# Sequential changes to an antibody Fv against a DUF4287 domain-containing protein

The target was a DUF4287 domain-containing protein from Chloroflexota, and the chain shown may be one domain of it. The binder was an antibody Fv, a heavy and a light variable domain.

Target sequence: MSEHNALIESNTGKSIQEWYHILDTCNVRLRNPDAIVDYLLDEYQLDMNCAILIATGYNVVRRHDFTDDD

Starting Fv sequence: VH: EVQLQQSGPELVKPGASVKMSCKASGYTFTDYVMHWNKQSHGKSLEWIGYIVPFDDFTGYNHKFKGKATLTVDKSSSTAYMDVRTLTSEDSAVYYCGRSETGGLHYWGQGTTLTVSS VL: DVLMTQTPLSLPVSLGDQASISCRSSQTLLTGSGTNRLEWYLQKPGQSPKLLIYKGSNRASGVPDRFSGSGSGTDFTLKISRVEAEDLGVYYCFQVRNSPKTFGGGTKLEIK

Modelled complex:
Amino acid sequence: MSEHNALIESNTGKSIQEWYHILDTCNVRLRNPDAIVDYLLDEYQLDMNCAILIATGYNVVRRHDFTDDD
Amino acid sequence: EVQLQQSGPELVKPGASVKMSCKASGYTFTDYVMHWNKQSHGKSLEWIGYIVPFDDFTGYNHKFKGKATLTVDKSSSTAYMDVRTLTSEDSAVYYCGRSETGGLHYWGQGTTLTVSS
Amino acid sequence: DVLMTQTPLSLPVSLGDQASISCRSSQTLLTGSGTNRLEWYLQKPGQSPKLLIYKGSNRASGVPDRFSGSGSGTDFTLKISRVEAEDLGVYYCFQVRNSPKTFGGGTKLEIK
């Protein structure tokens, strides 16, 4: 779990859990953190720091939970 | 006050490796991504990559994959860059940088690496 | 990789002149959300680069209002309305839309 929730919410207007939900439900194939960063920067007006923190935290939480090929 | 203090200049021989440091102070180290940039003499800057201190995740410019390795020590709030198999092409000033709301607002003073026989 | 082309390579000016520096990208830097992922930096002699402009036109904290960024998509301009001695150095544009992030080649602002 990321400890950046307050920073991300103040800078973006959404909690880290809201961002993870957006990524869970997006129609774009998000294969790795770089693709998630690109998606967030393209679709939302985020700064790069927040986009990276959201993307890498999401990858840790979801990839660790569901990966069979690691 | 946010500060990024980089290690001193390095003079090394080809084929060796070097590890340089960027010590952060004045902020919560694990809250911000650290970026690294290279500037060869008389040339533009090149973005090397980033490291997320919270979880050690790295993203590299493909040109530097296998050449540079980014690490952090959270207990000392220090980012490191290891450059291996040195050649004269690696001679440059290397900068660490941290973003704030947009862009790289905070930069270290640079570490000069000279690779010479 | 996105190629960033700056012109001119060298820009001699007199103090008090307006200066205009161009940056062109090989791919659009305008995102679907309407943000231009383009930054401008100044590197004064012997110093680290310093952020001037982010998102194409937003001045960074502490940057004087004589600096302005404009343009969109593939064509961007940095203007200095009245050049001061402290503005001399090399200006870089930097695109942050696509990996790898890439810098322009630089424009040296110098006294005639």

Binder residues carry the prefix H: or L: for their chain, and residues without a prefix belong to the target. Numbering is sequential along each chain, not an antibody scheme. All structures and outcomes here were computed, and no experiment has tested them.

The site combined helical surfaces with the acidic loop region around Asp42 to Asp47. In the starting model, the heavy chain covered Ser2, His4 and Leu7 near the target's N-terminus, and also Pro33, Asn49, Ile52 and Thr56. H:Tyr50 lay against Ile52 and hydrogen bonded to Asp34. The light chain held the segment from Leu41 to Leu46, largely through L:Ser33 and L:Arg37, while L:Arg97 formed a salt bridge with Asp42.

## 1. Trial 1: H:Tyr50 and H:Thr101

With phenylalanine in place of H:Tyr50 and isoleucine in place of H:Thr101, the hold of the binder on the target was predicted to loosen greatly. The starting design remained the running best. H:Tyr50, in CDR-H2, had contacted Ile52 and hydrogen bonded to Asp34; H:Thr101, in CDR-H3, had only grazed Asp47. The variant's interface could not be modelled reliably, so its new contacts are unknown. Phenylalanine lacks the tyrosine hydroxyl, which may have contributed, but the two changes were not separated.

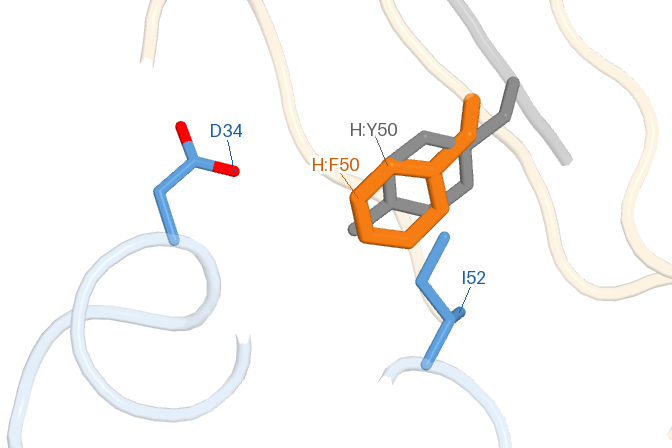
Phenylalanine in place of H:Tyr50, with the old side chain in gray, the new one in orange and target residues Asp34 and Ile52 in blue. Dashes in these pictures mark polar contacts in a single prediction; the description keeps to bonds found in a majority of the models.

## 2. Trial 2: L:Gly32

The variant with arginine in place of L:Gly32, set against the running best, was predicted to be a stronger binder of the target. It became the running best. Glycine at this CDR-L1 position had no side chain and came only marginally near Asp42. The arginine formed a salt bridge with Glu43. Its positive charge probably suited this acidic stretch of the target, and as the only change made, it accounts for the predicted gain.

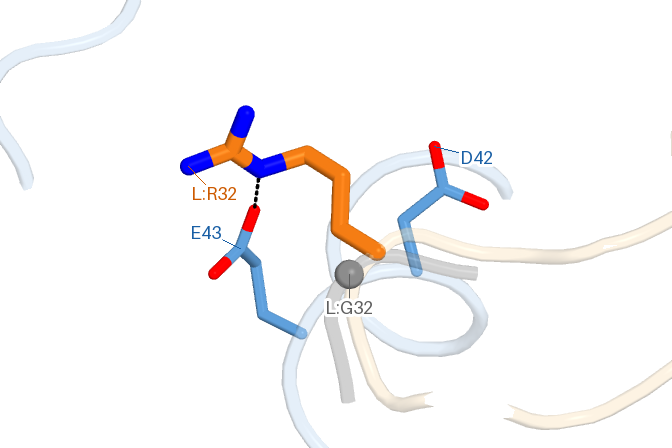
Arginine in place of L:Gly32, shown with target residues Asp42 and Glu43.

## 3. Trial 3: L:Arg97 and L:Lys101

The interaction made by the variant with serine in place of L:Arg97 and glycine in place of L:Lys101 was predicted to lose strength against the running best, which was retained. Both positions are in CDR-L3. L:Arg97 had formed a salt bridge with Asp42, whereas the serine was left with a faint contact to Asp38. L:Lys101 had rested against Met48, and the glycine held nothing steadily. A new hydrogen bond from the L:Lys55 side chain to the backbone of Gln45 did not make up the difference. Loss of positive charge near Asp42 is a likely contributor, though the changes came together.

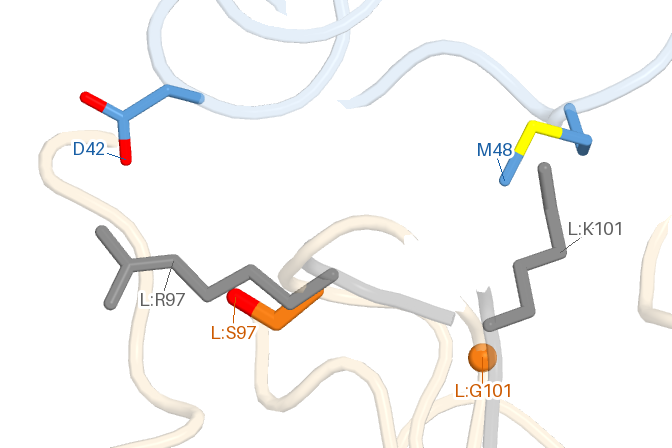
Serine in place of L:Arg97 and glycine in place of L:Lys101, shown with target residues Asp42 and Met48.

## 4. Trial 4: H:Tyr50 and L:Arg97

The effect of isoleucine in place of H:Tyr50 and tyrosine in place of L:Arg97 on binding was predicted to be strongly negative, and the running best stayed as it was. Before the changes, H:Tyr50 lay against Ile52 and L:Arg97 was paired with Asp42. The model gave no dependable placement for the variant, so neither new side chain can be assigned contacts. Isoleucine has no aromatic ring and tyrosine no positive charge; either loss could have mattered, and this trial cannot say which did.

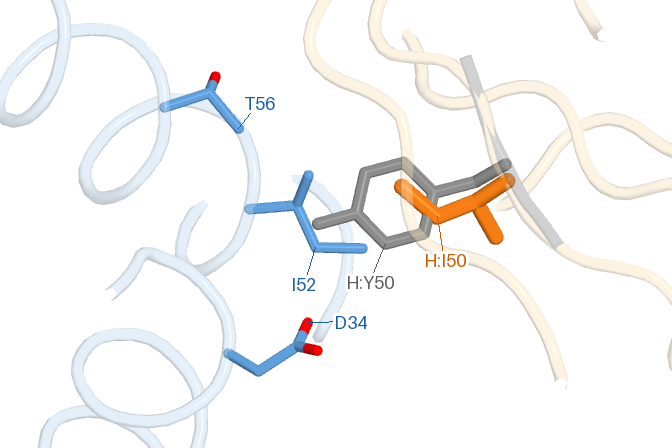
Isoleucine in place of H:Tyr50, laid onto the earlier design's pose, with target residues Asp34, Ile52 and Thr56.

## 5. Trial 5: H:Asp31 and H:Asp55

With serine in place of H:Asp31 and leucine in place of H:Asp55, the hold of the binder on the target was predicted to tighten. This variant became the running best. In CDR-H1, H:Asp31 had touched Leu7 and hydrogen bonded to Asn49 through its backbone; the serine instead lay against His4. In CDR-H2, H:Asp55 had made only slight contact with Thr56, Gly57 and Val60, while the leucine settled firmly against Thr56 and Val60. A nonpolar side chain probably suited Val60 better than a charged one, but the share owed to each change is unresolved.

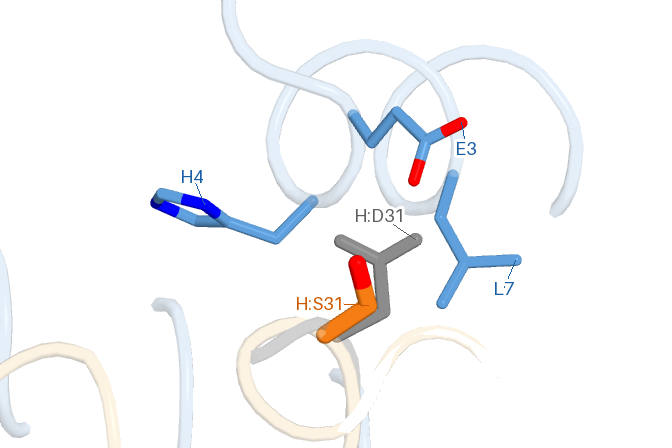
Serine in place of H:Asp31, shown with target residues Glu3, His4 and Leu7.

## 6. Trial 6: H:Ser31 and L:Ser99

The variant with valine in place of H:Ser31 and tyrosine in place of L:Ser99, set against the running best, was predicted to be an equivalent binder of the target. It was not carried forward. H:Ser31 had lain against His4, and the valine reached Glu3, His4 and Leu7. In CDR-L3, L:Ser99 had made faint contact with Asp34 and Asp38, and the larger tyrosine sat against Asp34. Meanwhile, H:Thr28 lost its contact and hydrogen bond with Glu3, which may have offset the added contact.

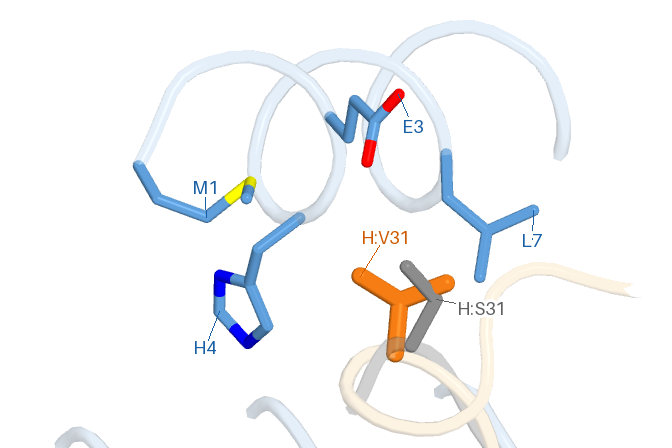
Valine in place of H:Ser31, shown with target residues Met1, Glu3, His4 and Leu7.

## 7. Trial 7: H:Phe57 and L:Thr31

The interaction made by the variant with leucine in place of H:Phe57 and tyrosine in place of L:Thr31 was predicted to lose much of its strength against the running best, which was kept. H:Phe57, in CDR-H2, had filled space against Pro33 and Thr56; the leucine only brushed Thr56 and Val60. The residue at L:31, in CDR-L1, lay against Asp42 before and after. Nearby, L:Arg32 and L:Ser33 each lost a backbone-to-backbone hydrogen bond with Asp42. The smaller, non-aromatic leucine probably covered Pro33 poorly, although the tyrosine may also have played a part.

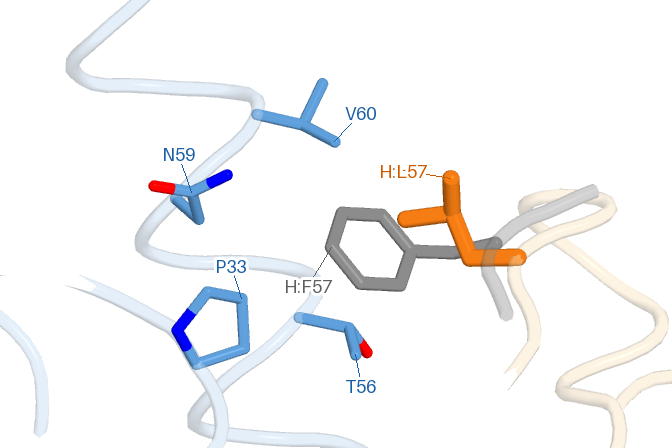
Leucine in place of H:Phe57, shown with target residues Pro33, Thr56, Asn59 and Val60.

## 8. Trial 8: L:Ser33 and L:Arg37

The effect of histidine in place of L:Ser33 and valine in place of L:Arg37 on binding was predicted to be neutral, and the running best was unchanged. L:Ser33 had hydrogen bonded to Asp42, Tyr44 and Gln45. The histidine kept the bond from its backbone to Gln45 and gained one from its side chain to the backbone of Glu43. The L:Arg37 side chain had bonded to the backbone of Leu41, Tyr44 and Leu46, and the valine had no steady contact. The contacts do not explain why losing these bonds cost so little, though small gains by H:Phe57 and H:Ser99 may have helped.

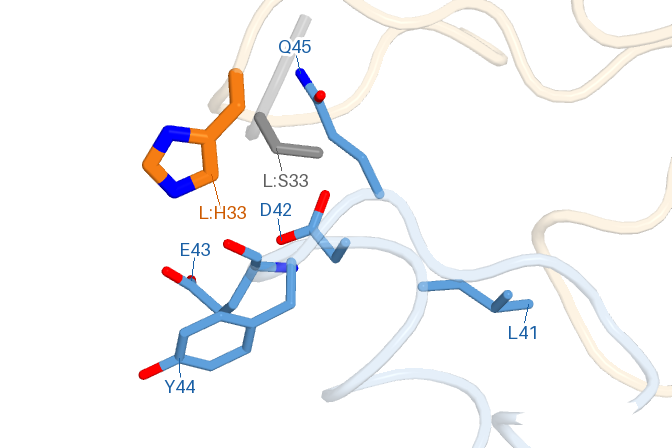
Histidine in place of L:Ser33, shown with target residues Leu41, Asp42, Glu43, Tyr44 and Gln45.

## 9. Trial 9: H:Phe54 and L:Arg37

With asparagine in place of H:Phe54 and glutamate in place of L:Arg37, the hold of the binder on the target was predicted to tighten. This variant became the running best. H:Phe54, in CDR-H2, had leaned on His4; the asparagine kept that contact and added hydrogen bonds to Ser2 and His4. L:Arg37 gave up its bonds to the target backbone, and the glutamate retained only contact with Leu41. The polar asparagine probably suited Ser2 and His4, but this pair of changes was not split.

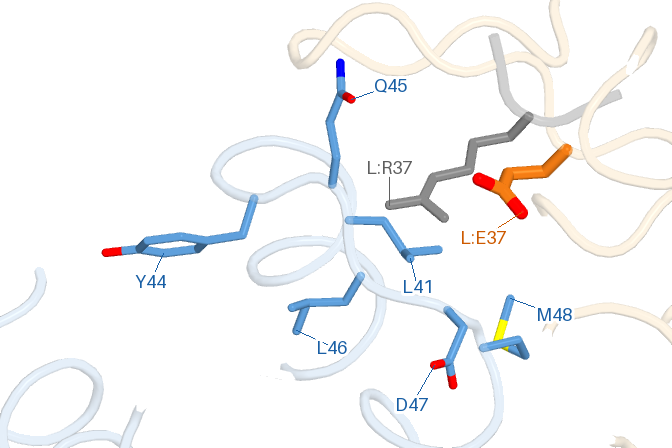
Glutamate in place of L:Arg37, shown with target residues Leu41, Tyr44, Gln45, Leu46, Asp47 and Met48.

## 10. Trial 10: L:Thr35

The variant with serine in place of L:Thr35, set against the running best, was predicted to be an equivalent binder of the target. The running best did not change. L:Thr35, in CDR-L1, had rested against Gln45, and the serine made only slight contact there. Serine is threonine without a methyl group, so the contact lost was probably small.

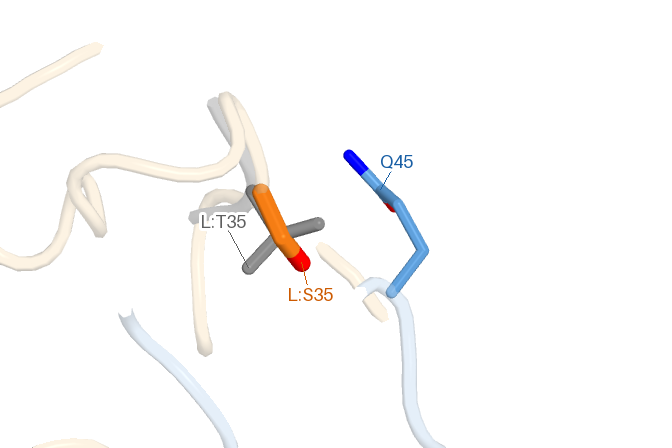
Serine in place of L:Thr35, shown with target residue Gln45.

## 11. Trial 11: H:Tyr50 and L:Ser33

The interaction made by the variant with tryptophan in place of H:Tyr50 and histidine in place of L:Ser33 was predicted to lose strength against the running best, which was retained. The tryptophan lay against Ile52 and Thr56, just as the tyrosine had, so its contacts reveal no cost. At L:33, the histidine lost the serine side chain's hydrogen bond to the backbone of Leu41 and the backbone's bond to Gln45, while keeping the backbone pairing with Asp42. Those losses may have contributed, but the tryptophan cannot be cleared.

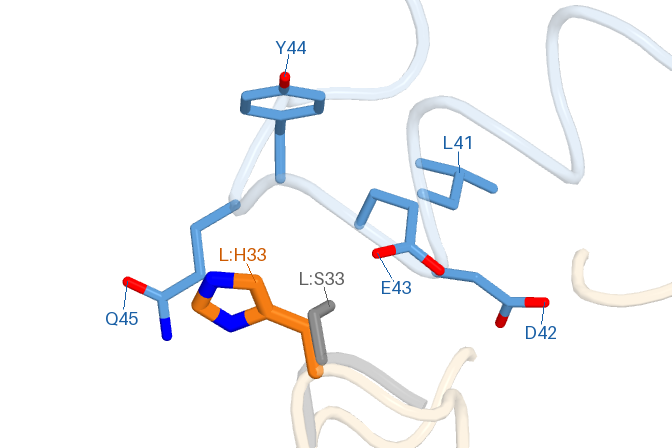
Histidine in place of L:Ser33, shown with target residues Leu41, Asp42, Glu43, Tyr44 and Gln45.

## 12. Trial 12: H:Ser31 and H:Val52

The effect of valine in place of H:Ser31 and aspartate in place of H:Val52 on binding was predicted to be neutral, so the running best stood. H:Ser31 had hydrogen bonded to the backbone of Glu3 and touched Leu7. The valine gave up that bond but covered Glu3, His4 and Leu7. H:Val52, in CDR-H2, had lain against Thr56; the aspartate did the same and hydrogen bonded to it. H:Leu55 moved from His4 towards Val60, and L:Glu37 lost Leu41. Gains and losses may simply have balanced.

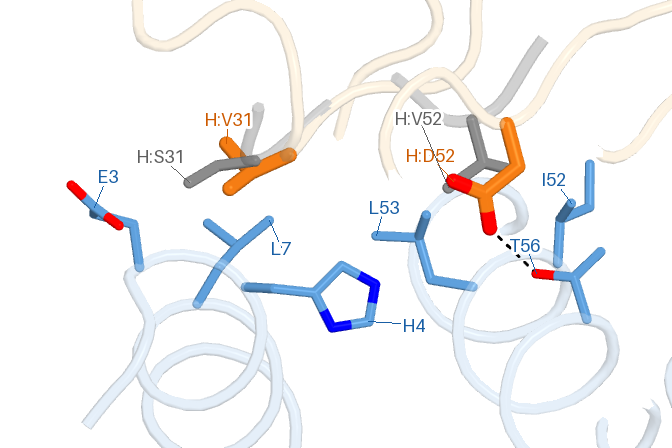
Valine in place of H:Ser31 and aspartate in place of H:Val52, shown with target residues Glu3, His4, Leu7, Ile52, Leu53 and Thr56.

## 13. Trial 13: L:Arg32

With glycine in place of L:Arg32, the hold of the binder on the target was predicted to be unchanged, and the running best was kept. The arginine had formed salt bridges with Asp42 and Glu43. The glycine lost them but kept the backbone hydrogen bond to Asp42. This reversed the change of trial 2 in a design altered elsewhere, so the arginine's value seems to depend on its surroundings. The contacts do not show why.

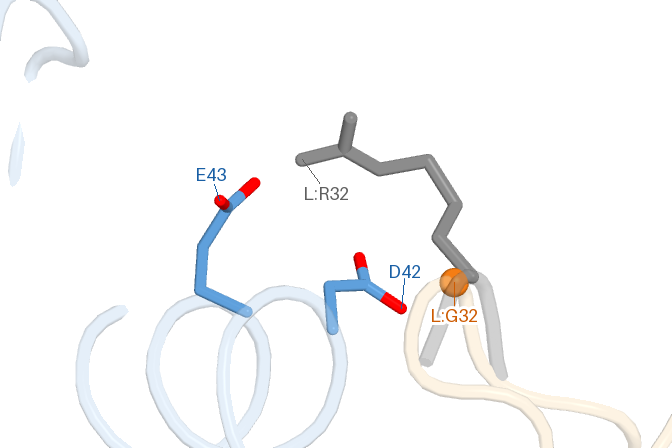
Glycine in place of L:Arg32, shown with target residues Asp42 and Glu43.

## 14. Trial 14: L:Lys55 and L:Ser99

The variant with valine in place of L:Lys55 and tyrosine in place of L:Ser99, set against the running best, was predicted to be a weaker binder of the target. The running best remained in place. L:Lys55, in CDR-L2, had hydrogen bonded through its side chain to the backbone of Leu46, and the valine reached nothing steadily. L:Ser99 had hydrogen bonded to Asp34, whereas the tyrosine only lay against it. Valine's side chain cannot hydrogen bond, which may explain part of the loss, but the two changes were not tested apart.

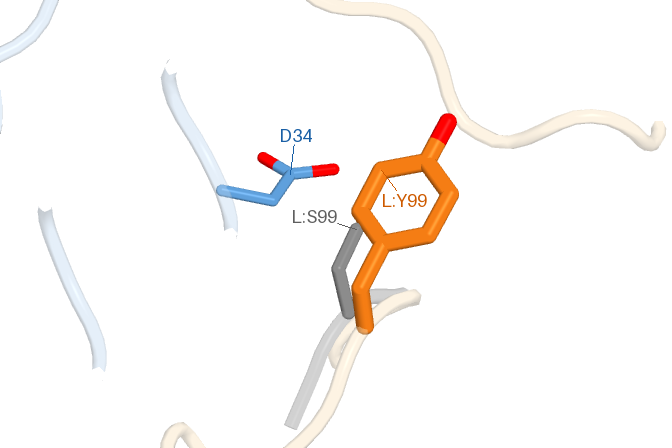
Tyrosine in place of L:Ser99, shown with target residue Asp34.

## 15. Trial 15: L:Ser33 and L:Arg97

The interaction made by the variant with threonine in place of L:Ser33 and asparagine in place of L:Arg97 was predicted to lose much of its strength against the running best, which was not replaced. L:Arg97 had formed salt bridges with Asp38 and Asp42, and the asparagine kept only a faint contact with Asp38. The threonine held its backbone bonds to Asp42 and Gln45 but lost the side-chain bond to the backbone of Leu41. Neutral asparagine cannot replace arginine's charge, a probable contributor, though the threonine may have added to the loss.

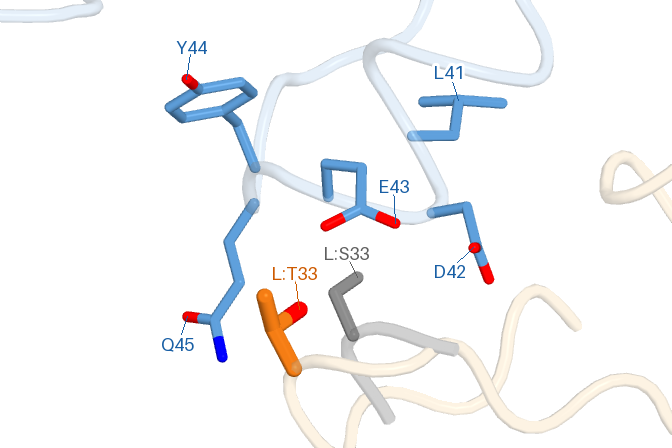
Threonine in place of L:Ser33, shown with target residues Leu41, Asp42, Glu43, Tyr44 and Gln45.

## Final design

The best design overall was the one from trial 9. It carried arginine at L:32, serine at H:31, leucine at H:55, asparagine at H:54 and glutamate at L:37, and was predicted to bind far more strongly than the starting Fv.

Final Fv sequence: VH: EVQLQQSGPELVKPGASVKMSCKASGYTFTSYVMHWNKQSHGKSLEWIGYIVPNLDFTGYNHKFKGKATLTVDKSSSTAYMDVRTLTSEDSAVYYCGRSETGGLHYWGQGTTLTVSS VL: DVLMTQTPLSLPVSLGDQASISCRSSQTLLTRSGTNELEWYLQKPGQSPKLLIYKGSNRASGVPDRFSGSGSGTDFTLKISRVEAEDLGVYYCFQVRNSPKTFGGGTKLEIK

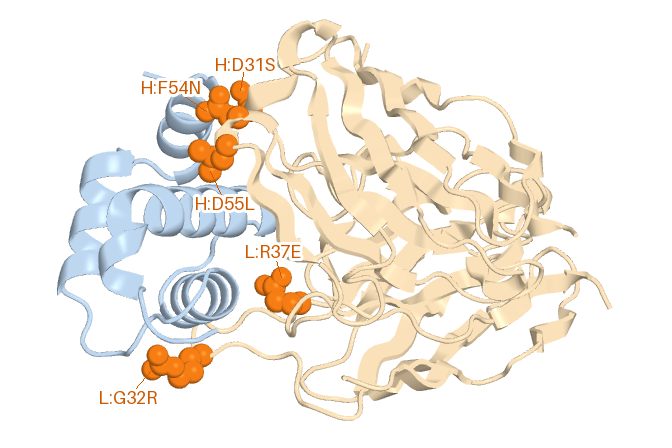
The whole final complex, with the target in pale blue, the binder in pale orange and the side chains that differ from the start as orange spheres.

## What this target wants from a binder

The predictions favor a heavy chain that covers the helical surfaces and a light chain that meets the acidic loop region. At H:50, tyrosine against Ile52 and Thr56 is the safest choice: phenylalanine, isoleucine and tryptophan all appeared in weaker variants, though never alone. At H:57, a large aromatic side chain against Pro33 and Thr56 is favored over leucine, with similar doubt.

Towards the target's N-terminus, a small polar residue at H:54 can reach Ser2 and His4, and a nonpolar one at H:55 suits Thr56 and Val60. Both arrived with other changes. H:31 is tolerant, since serine and valine performed alike.

On the light chain, a positive charge at L:97 facing Asp38 and Asp42 is best kept, as every neutral replacement came with a loss, always beside another change. L:Ser33 is also worth keeping for its hydrogen bonds, although histidine was tolerated once. Arginine at L:32 helped early but proved dispensable later. A hydrogen-bonding side chain at L:55 is probably useful, while L:35 accepts serine and L:37 does not need arginine.

The main things to avoid are trimming the aromatic side chains at H:50 and H:57 and removing the positive charge at L:97.